# Side-chain swaps at a nanobody interface with FliT

The target was the flagellar protein FliT from Hyphomicrobiales.

Target sequence: MAGQTTTLDAIVRAELAIEIMNQARGLVSERVAAIEATDPAGAEALRAKRRELLAVQNRIRVGDAEQIEAVITEWGPRVKDAALFWREL

Starting nanobody (VHH), numbered sequentially along the chain: QVQLVETGGGLVQAGGSLRLSCAASGRSLSNYIIAWFRQAPGTEREFVALIGLAGTATYADSVKGRFVISRDNDKNMAYLQMNSLKSEDTAIYYCGANNKIFGSRARNEDYYDYWGQGTQVTVSS

Co-folded model of the target and the binder:
């Protein structure tokens, strides 16, 4: 389509961005489960951050290539590197 | 594009309160991370508070417990309630907005693409 990237490519990139956010939220969920009994305030702070990640995920739109690529660029490396992930969260 | 206008600044005695407002036009703020920064003469713009897409608030240590950031997406507004004001709080206050990703980098002024013109807060002793 003349005004957009290839529809298939745009869908693939959007799905990648969504998967990255799913992975990020999964990492947070694991830590919440691990610390909830011993650090309930820390667990609640992590839940707040998980809600922010979900808000980003819910706003991903195939037509918004700039946002899609920002998610991939910023969070793609983070979900693959635990030290980086927890530092940047 | 979003345009931002700050209001609510003024002269207040130490210990007093002010509420700053950030009015947005052109686009809905509901997709934007919103922050307040401040700048005193001869200094760089300093982070004060931010509020995420889901309402999570984060504060600079110097204002924790005294300032409250909030947003009202239906009115396209963000607010900074400032209590127990000190002379050190004297500055021009700016609201910034960006539709980028929530994270620790949101404390940096370079993370924000849209700014208001600022509102002066002066705290007298």
């Amino acid at each position: 389509m003349a005004g957009q990237t290839t529809t298939l490519d745009a869908i693939v990139r959007a799905e990648l961005a969504i998967e990255i956010m799913n992975q990020a939220r999964g990492l947070v969920s694991e830590r919440v489960a691990a610390i909830e009994a011993t650090d309930p305030a820390g667990a609640e702070a992590l839940r707040a951050k998980r809600r922010e990640l979900l808000a980003v995920q819910n706003r991903i739109r195939v037509g918004d290539a700039e946002q899609i690529e920002a998610v991939i660029t910023e969070w793609g490396p983070r979900v693959k590197d635990a030290a980086l992930f927890w530092r940047e969260l | 594009q979003v345009q931002l206008v700050e209001t609510g600044g003024g002269l207040v005695q130490a210990g007093g309160s002010l509420r700053l407002s950030c009015a947005a036009s052109g686009r809905s703020l509901s997709n934007y991370i919103i922050a307040w920064f401040r700048q005193a003469p001869g200094t760089e713009r300093e982070f004060v508070a931010l509020i995420g897409l889901a309402g999570t608030a984060t504060y600079a240590d110097s204002v924790k417990g005294r300032f409250v950031i909030s947003r009202d997406n239906d009115k396209n507004m963000a607010y900074l309630q400032m209590n127990s004001l000190k002379s050190e709080d004297t500055a021009i206050y700016y609201c910034g907005a960006n539709n980028k990703i929530f994270g620790s980098r949101a404390r940096n002024e370079d993370y924000y693409d849209y700014w208001g013109q600022g509102t002066q807060v002066t705290v007298s002793s």

All structures were computer models, and every effect on binding was predicted from them rather than measured.

## CDR2 position 53 and the CDR3 loop

Where L53W+R105L was made, the binder's predicted affinity fell far below that of the starting design, which served as the first baseline. In CDR2, binder Leu53 had rested against target Arg59 and hydrogen-bonded through its backbone to target Glu52. In CDR3, binder Arg105 had formed a salt bridge with target Glu88. The variant could not be placed reliably on the target, so the bulky indole and the lost charge both remained possible causes.

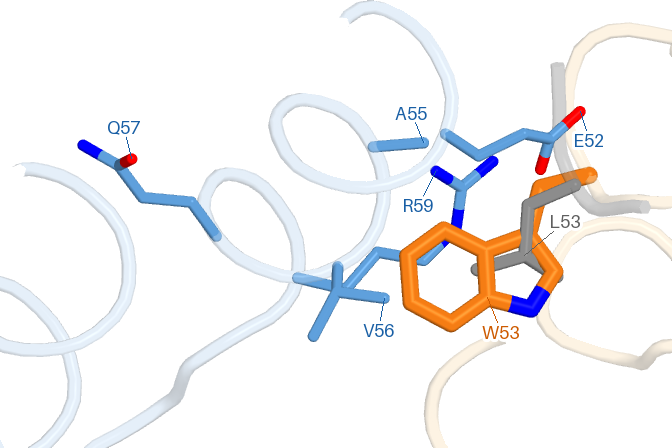
L53W laid onto the baseline pose near target Glu52, Val56 and Arg59, with the old side chain gray, the new one orange and target residues blue. Dashes in these pictures mark polar contacts in a single prediction; the text follows the consensus of the predictions, so the two can differ.

Once R105N+D113S was in the sequence, predicted affinity was lower. The short, neutral Asn105 only grazed target Arg78 and Glu88, giving up the salt bridge, while binder position 113 made no steady contact in either form. The bridge to Glu88 probably mattered more than relief from the like charge of Arg78 or a new hydrogen bond from binder Ser104 to Glu88.

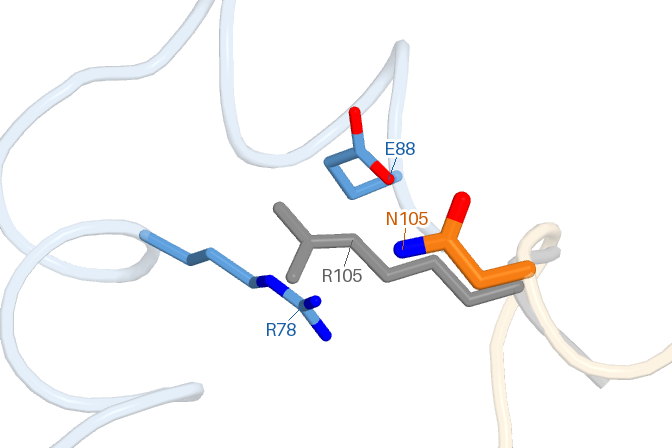
R105N beside target Arg78 and Glu88.

With S104R+Y111F, predicted binding stayed about the same, and the baseline was kept. Binder Arg104 retained serine's backbone-to-backbone hydrogen bond with target Glu88 and added packing against Glu88 and Leu89, but it brought a positive charge near target Lys49. These effects may have cancelled. Binder Ile101 also reached target Met21, whereas neither ring at position 111 engaged the target steadily.

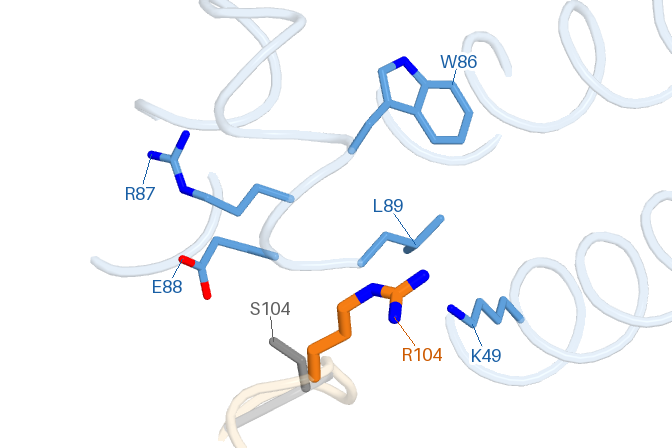
S104R among target Lys49, Arg87, Glu88 and Leu89.

L53D+R105Y seemed to diminish modelled affinity greatly, and no dependable bound arrangement emerged. Aspartate replaced a hydrophobic side chain with a negative charge near target Glu52, and tyrosine could not reproduce the salt bridge to target Glu88. Either change could have contributed.

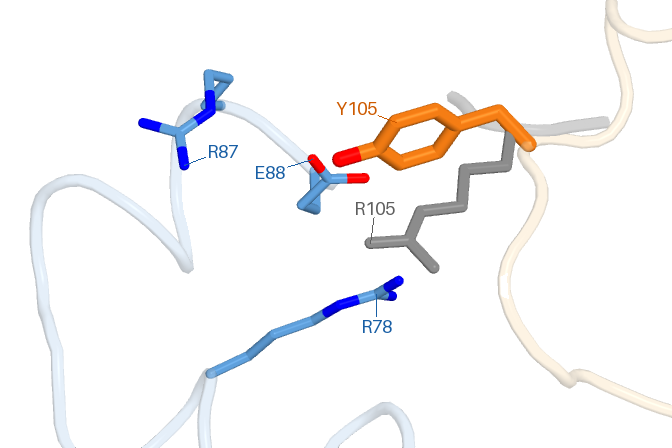
R105Y superimposed on the baseline pose, with target Arg78, Arg87 and Glu88.

The predicted interaction between the target and the L53F+I101L variant suffered. Binder Phe53 kept leucine's contacts and added target Val56. Binder Ile101 had nestled among target Val56, Val71, Glu74 and Trp75, whereas Leu101 reached only Val56 and Trp75. The differently branched side chain may have fitted this largely hydrophobic patch less well, although a cost from the larger ring at position 53 could not be excluded.

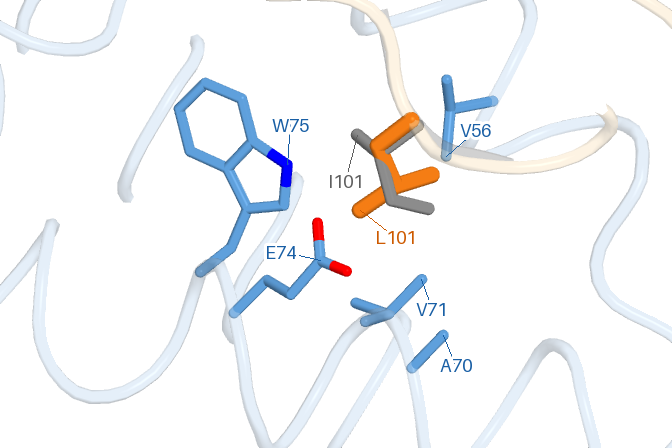
I101L against target Val56, Val71, Glu74 and Trp75.

## The CDR2 turn and CDR3 positions 102 to 104

The binder bearing L53V+A54P was predicted to stick to the target far less well than the baseline. Both original residues had hydrogen-bonded through their backbones to target Glu52, and Ala54 had also lain against target Arg51 and Glu52. Proline lacks a backbone amide hydrogen and valine branches close to the main chain, so either might have disturbed this turn. The modelled complex was too uncertain to confirm that.

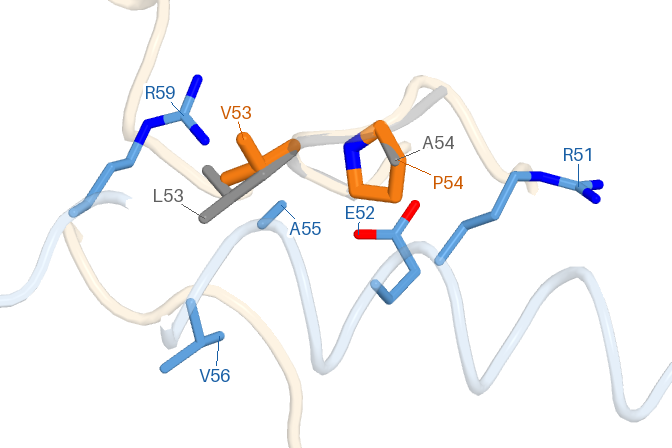
L53V+A54P laid onto the baseline pose near target Arg51, Glu52 and Arg59.

Where L53Q+G103V was made, computed affinity dropped steeply, and the binder found no well-defined position. Glutamine put a polar amide where leucine had met target Arg59. Binder Gly103 had only brushed target Glu88, but valine there may have restricted the shapes available to CDR3.

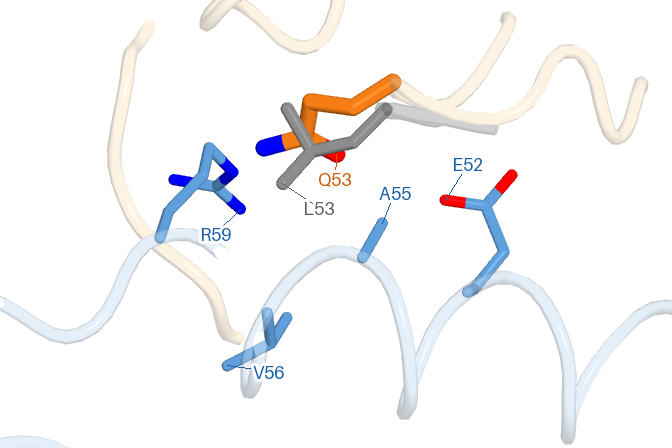
L53Q beside target Glu52, Ala55, Val56 and Arg59.

Once A54L+T56H was introduced, expected affinity was much lower. Binder Thr56 had hydrogen-bonded to target Glu52 through both backbone and side chain, and also to the backbone of target Ala48. Larger residues at positions 54 and 56 plausibly crowded this close-fitting network, though no trustworthy model of the new contacts was obtained.

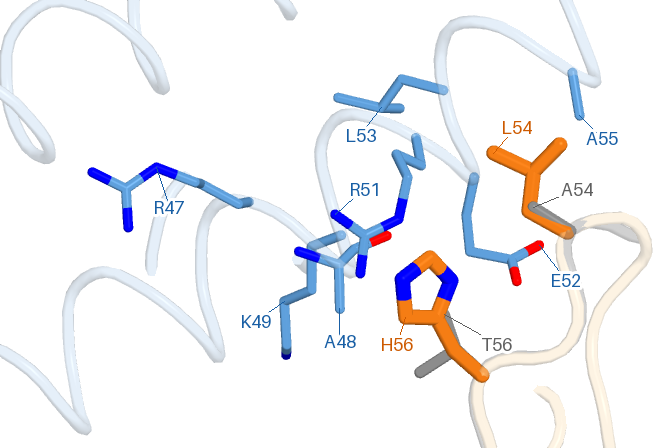
A54L+T56H overlaid on the baseline pose, with target Ala48, Lys49, Arg51 and Glu52.

For A54Y+S104G, predicted binding went down sharply, and the binding geometry was unresolved. Tyrosine needed much more room than alanine had occupied beside target Arg51 and Glu52. Glycine could in principle have kept the backbone bond to target Glu88, but it may have loosened CDR3.

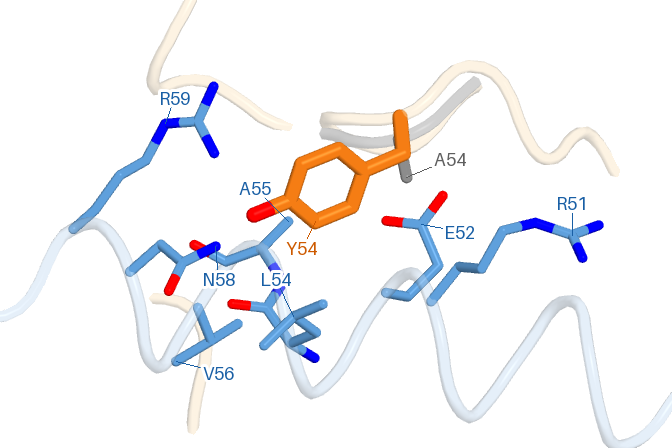
A54Y laid onto the baseline pose near target Arg51, Glu52 and Ala55.

L53F+F102E appeared to weaken predicted affinity severely, leaving no credible bound structure. Binder Phe102 had lain against target Lys49 and Glu52, and glutamate would exchange that aromatic surface for a negative charge near Glu52. Because L53F had still allowed a defined complex when paired with I101L, F102E was the likelier cause of the larger loss.

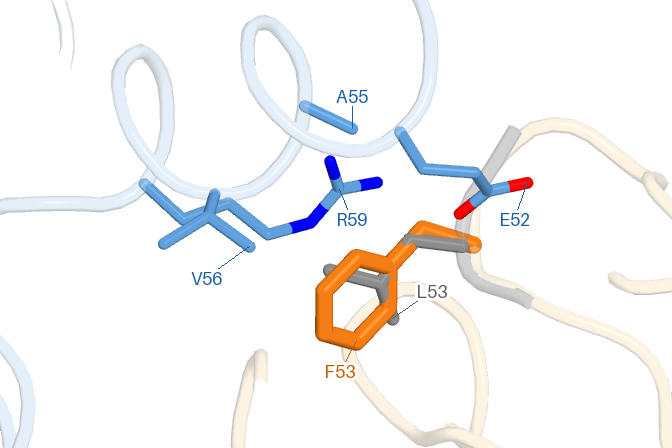
L53F superimposed on the baseline pose, with target Glu52, Ala55, Val56 and Arg59.

The modelled interaction between the target and the L53Q+F102V variant suffered heavily. Both swaps reduced the nonpolar surface offered to the helical stretch of the target carrying Lys49, Glu52 and Arg59. Lost packing was a reasonable explanation, but the variant's placement was too doubtful to show it.

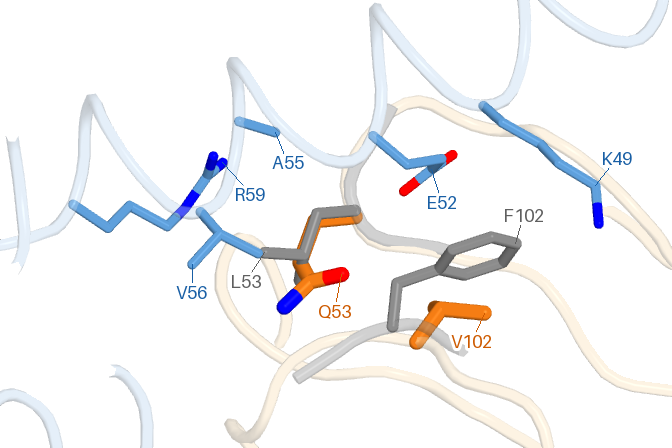
L53Q+F102V overlaid on the baseline pose near target Lys49, Glu52, Val56 and Arg59.

## The CDR3 rim and the CDR2 flank

The binder bearing K100R+S104R was predicted to stick to the target better than the baseline, and it became the new baseline. Binder Lys100 had made no lasting contact, whereas Arg100 lay against target Glu74 and formed a salt bridge with it. Arg104 again bonded to and packed against target Glu88 near Lys49, and binder Ile101 again reached target Met21. Since S104R+Y111F had been neutral, the gain probably owed more to Arg100, whose broad guanidinium group pairs well with a carboxylate, although K100R was not tested alone.

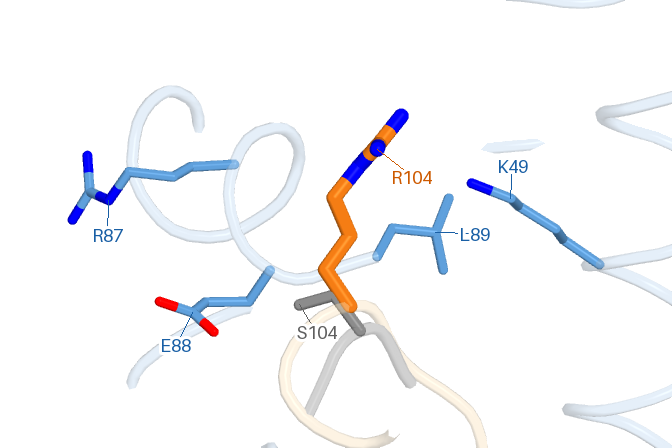
S104R beside target Lys49, Arg87, Glu88 and Leu89.

Where L53M+Y111F was made, predicted affinity fell, and neither swap was kept. In this baseline, binder Leu53 touched target Ala55, Val56 and Arg59, but the more flexible methionine packed only against Arg59 while keeping the backbone bond to Glu52. Phe111 lost tyrosine's faint contact with target Glu74. Binder Thr56 gained contact with target Ala48, but binder Ile101 and Arg105 lost packing against target Met21 and Glu88, respectively, suggesting a looser fit overall.

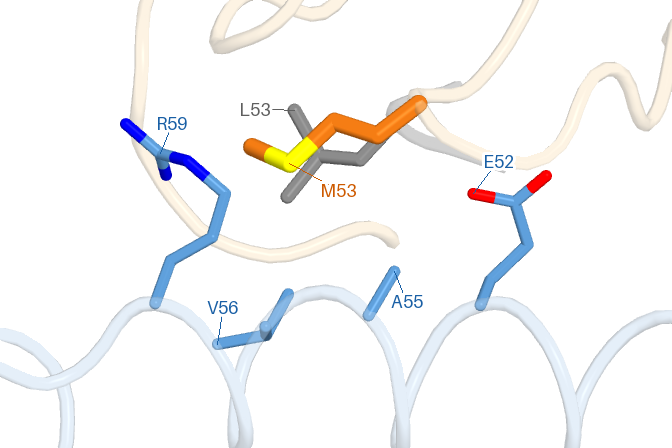
L53M against target Glu52, Ala55, Val56 and Arg59.

Once T58E+I101V was in the sequence, predicted affinity was higher, and both swaps were carried forward. Binder Glu58 formed a salt bridge with target Lys49 where threonine had made no steady contact, and that lysine no longer sat close to binder Arg104. The smaller Val101 lost isoleucine's packing, but neighbouring Phe102 now reached the target's Leu53, Val56 and Trp75. Binder Arg105 lost its packing against target Glu88. Better charge pairing, repacking of the phenyl ring, or both could have explained the gain.

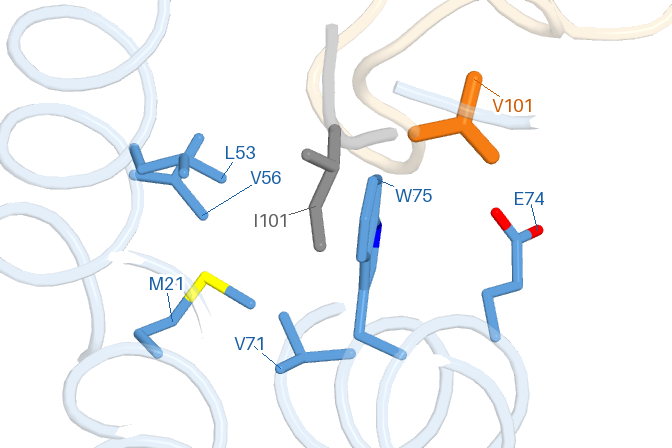
I101V among target Met21, Val56, Val71 and Trp75.

With N98S+N99Y, predicted binding went up, and this variant became the baseline. Binder Tyr99 kept asparagine's backbone hydrogen bond to target Arg59 and spread its ring across target Glu66, Gln67 and Ala70, while Ser98 gave up a marginal contact with Arg59. The added aromatic surface was the most evident explanation, though the swaps were not separated.

Nearby contacts also shifted. Binder Val101 now touched target Met21 and Trp75, and the bridge from binder Arg100 to target Glu74, missing from the preceding model, returned. Binder Glu58 lost its bridge to target Lys49, and Phe102 withdrew from target Leu53 and Val56.

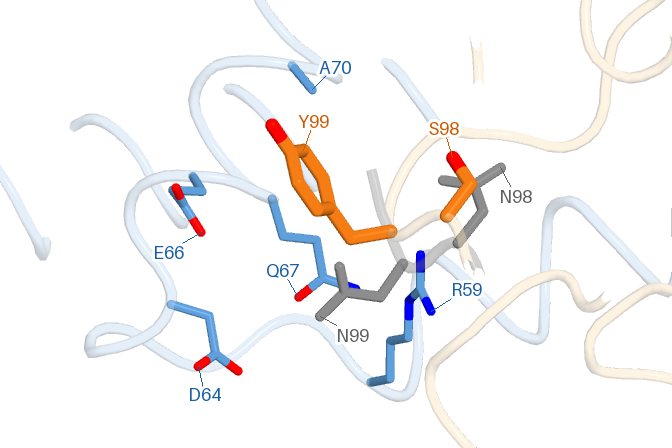
N98S+N99Y near target Arg59, Glu66, Gln67 and Ala70.

Y99E+R104T seemed to diminish computed affinity and was not retained. Binder Glu99 lost tyrosine's packing and backbone bond and placed a negative charge near target Asp64 and Glu66. Thr104 preserved arginine's hydrogen bonds to the backbone of target Arg87 and Glu88 and added contact with Leu89. The contacts therefore pointed to position 99 as the more probable source of the loss.

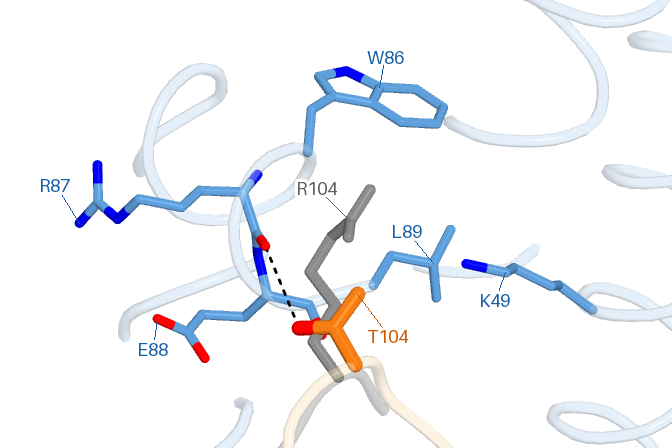
R104T beside target Arg87, Glu88 and Leu89.

The predicted interaction between the target and the T56N+F102I variant suffered greatly. Yet binder Asn56 kept threonine's hydrogen bonds to target Glu52 and added contact with Ala48, Ile102 touched Glu52 as phenylalanine had, and binder Arg100 gained packing against target Glu74. The contacts did not explain this result.

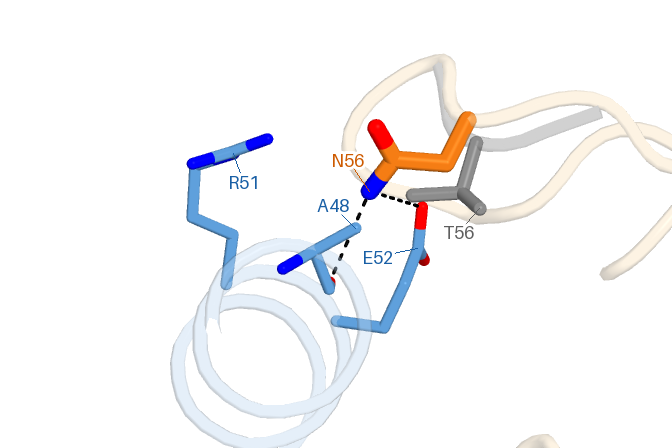
T56N with target Ala48, Arg51 and Glu52.

The binder bearing L53Q+Y111E was expected to hold the target far more weakly than the baseline, and it could not be positioned with confidence. Glutamine probably suited the nonpolar surface of target Ala55 and Val56 less well than leucine. Binder Tyr111 had only skimmed target Glu74 and Trp75, but glutamate there may have been repelled by Glu74.

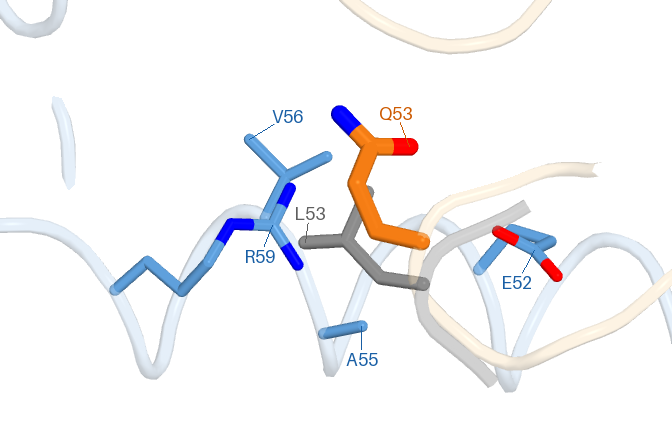
L53Q near target Glu52, Ala55, Val56 and Arg59.

## The assembled interface

The best design carried T58E+N98S+N99Y+K100R+I101V+S104R. It was predicted to bind far better than the starting nanobody, and its interface was modelled with confidence.

Final sequence: QVQLVETGGGLVQAGGSLRLSCAASGRSLSNYIIAWFRQAPGTEREFVALIGLAGTAEYADSVKGRFVISRDNDKNMAYLQMNSLKSEDTAIYYCGASYRVFGRRARNEDYYDYWGQGTQVTVSS

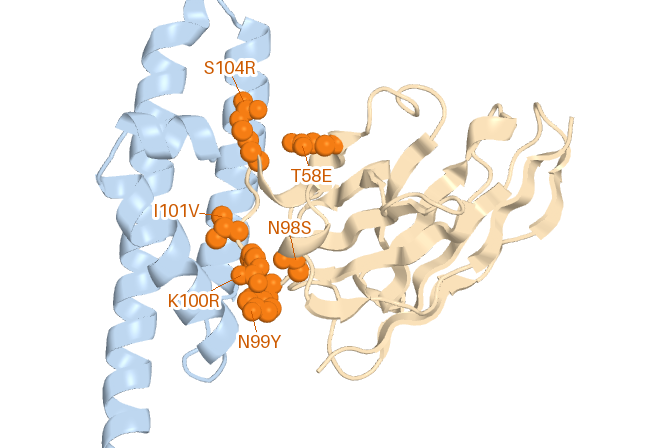
The whole final complex, with the target pale blue, the binder pale orange and the side chains that differ from the start as orange spheres.

The predictions favored an unaltered CDR2 turn, in which binder Leu53, Ala54, Gly55 and Thr56 all made backbone hydrogen bonds to target Glu52. The preferred side chains were leucine at position 53, lying against target Ala55, Val56 and Arg59, small residues at 54 and 55, and a compact hydroxyl-bearing residue at 56. Every variant that changed this turn fared worse, although each carried a second swap. In CDR1, which was never varied, binder Arg27 paired with target Asp64 and binder Asn31 contacted target Arg59.

In CDR3, the predictions favored an aromatic ring at position 99 against target Glu66, Gln67 and Ala70, and arginines at 100 and 105 to pair with target Glu74 and Glu88. A small branched hydrophobic residue at 101 sat against target Met21 and Trp75, with phenylalanine retained at 102. Position 104 appeared more tolerant, since serine, arginine and threonine all kept its backbone bond to target Glu88. Binder Glu58 and Ser98 arrived in improved variants but had no steady contact in the final model, so their own value remained uncertain.

With the caveat that all swaps were made in pairs, the predictions argued against bulk or proline in the CDR2 turn, replacement of binder Leu53, Phe102 or Arg105, and acidic side chains facing target Glu52, Asp64, Glu66 or Glu74.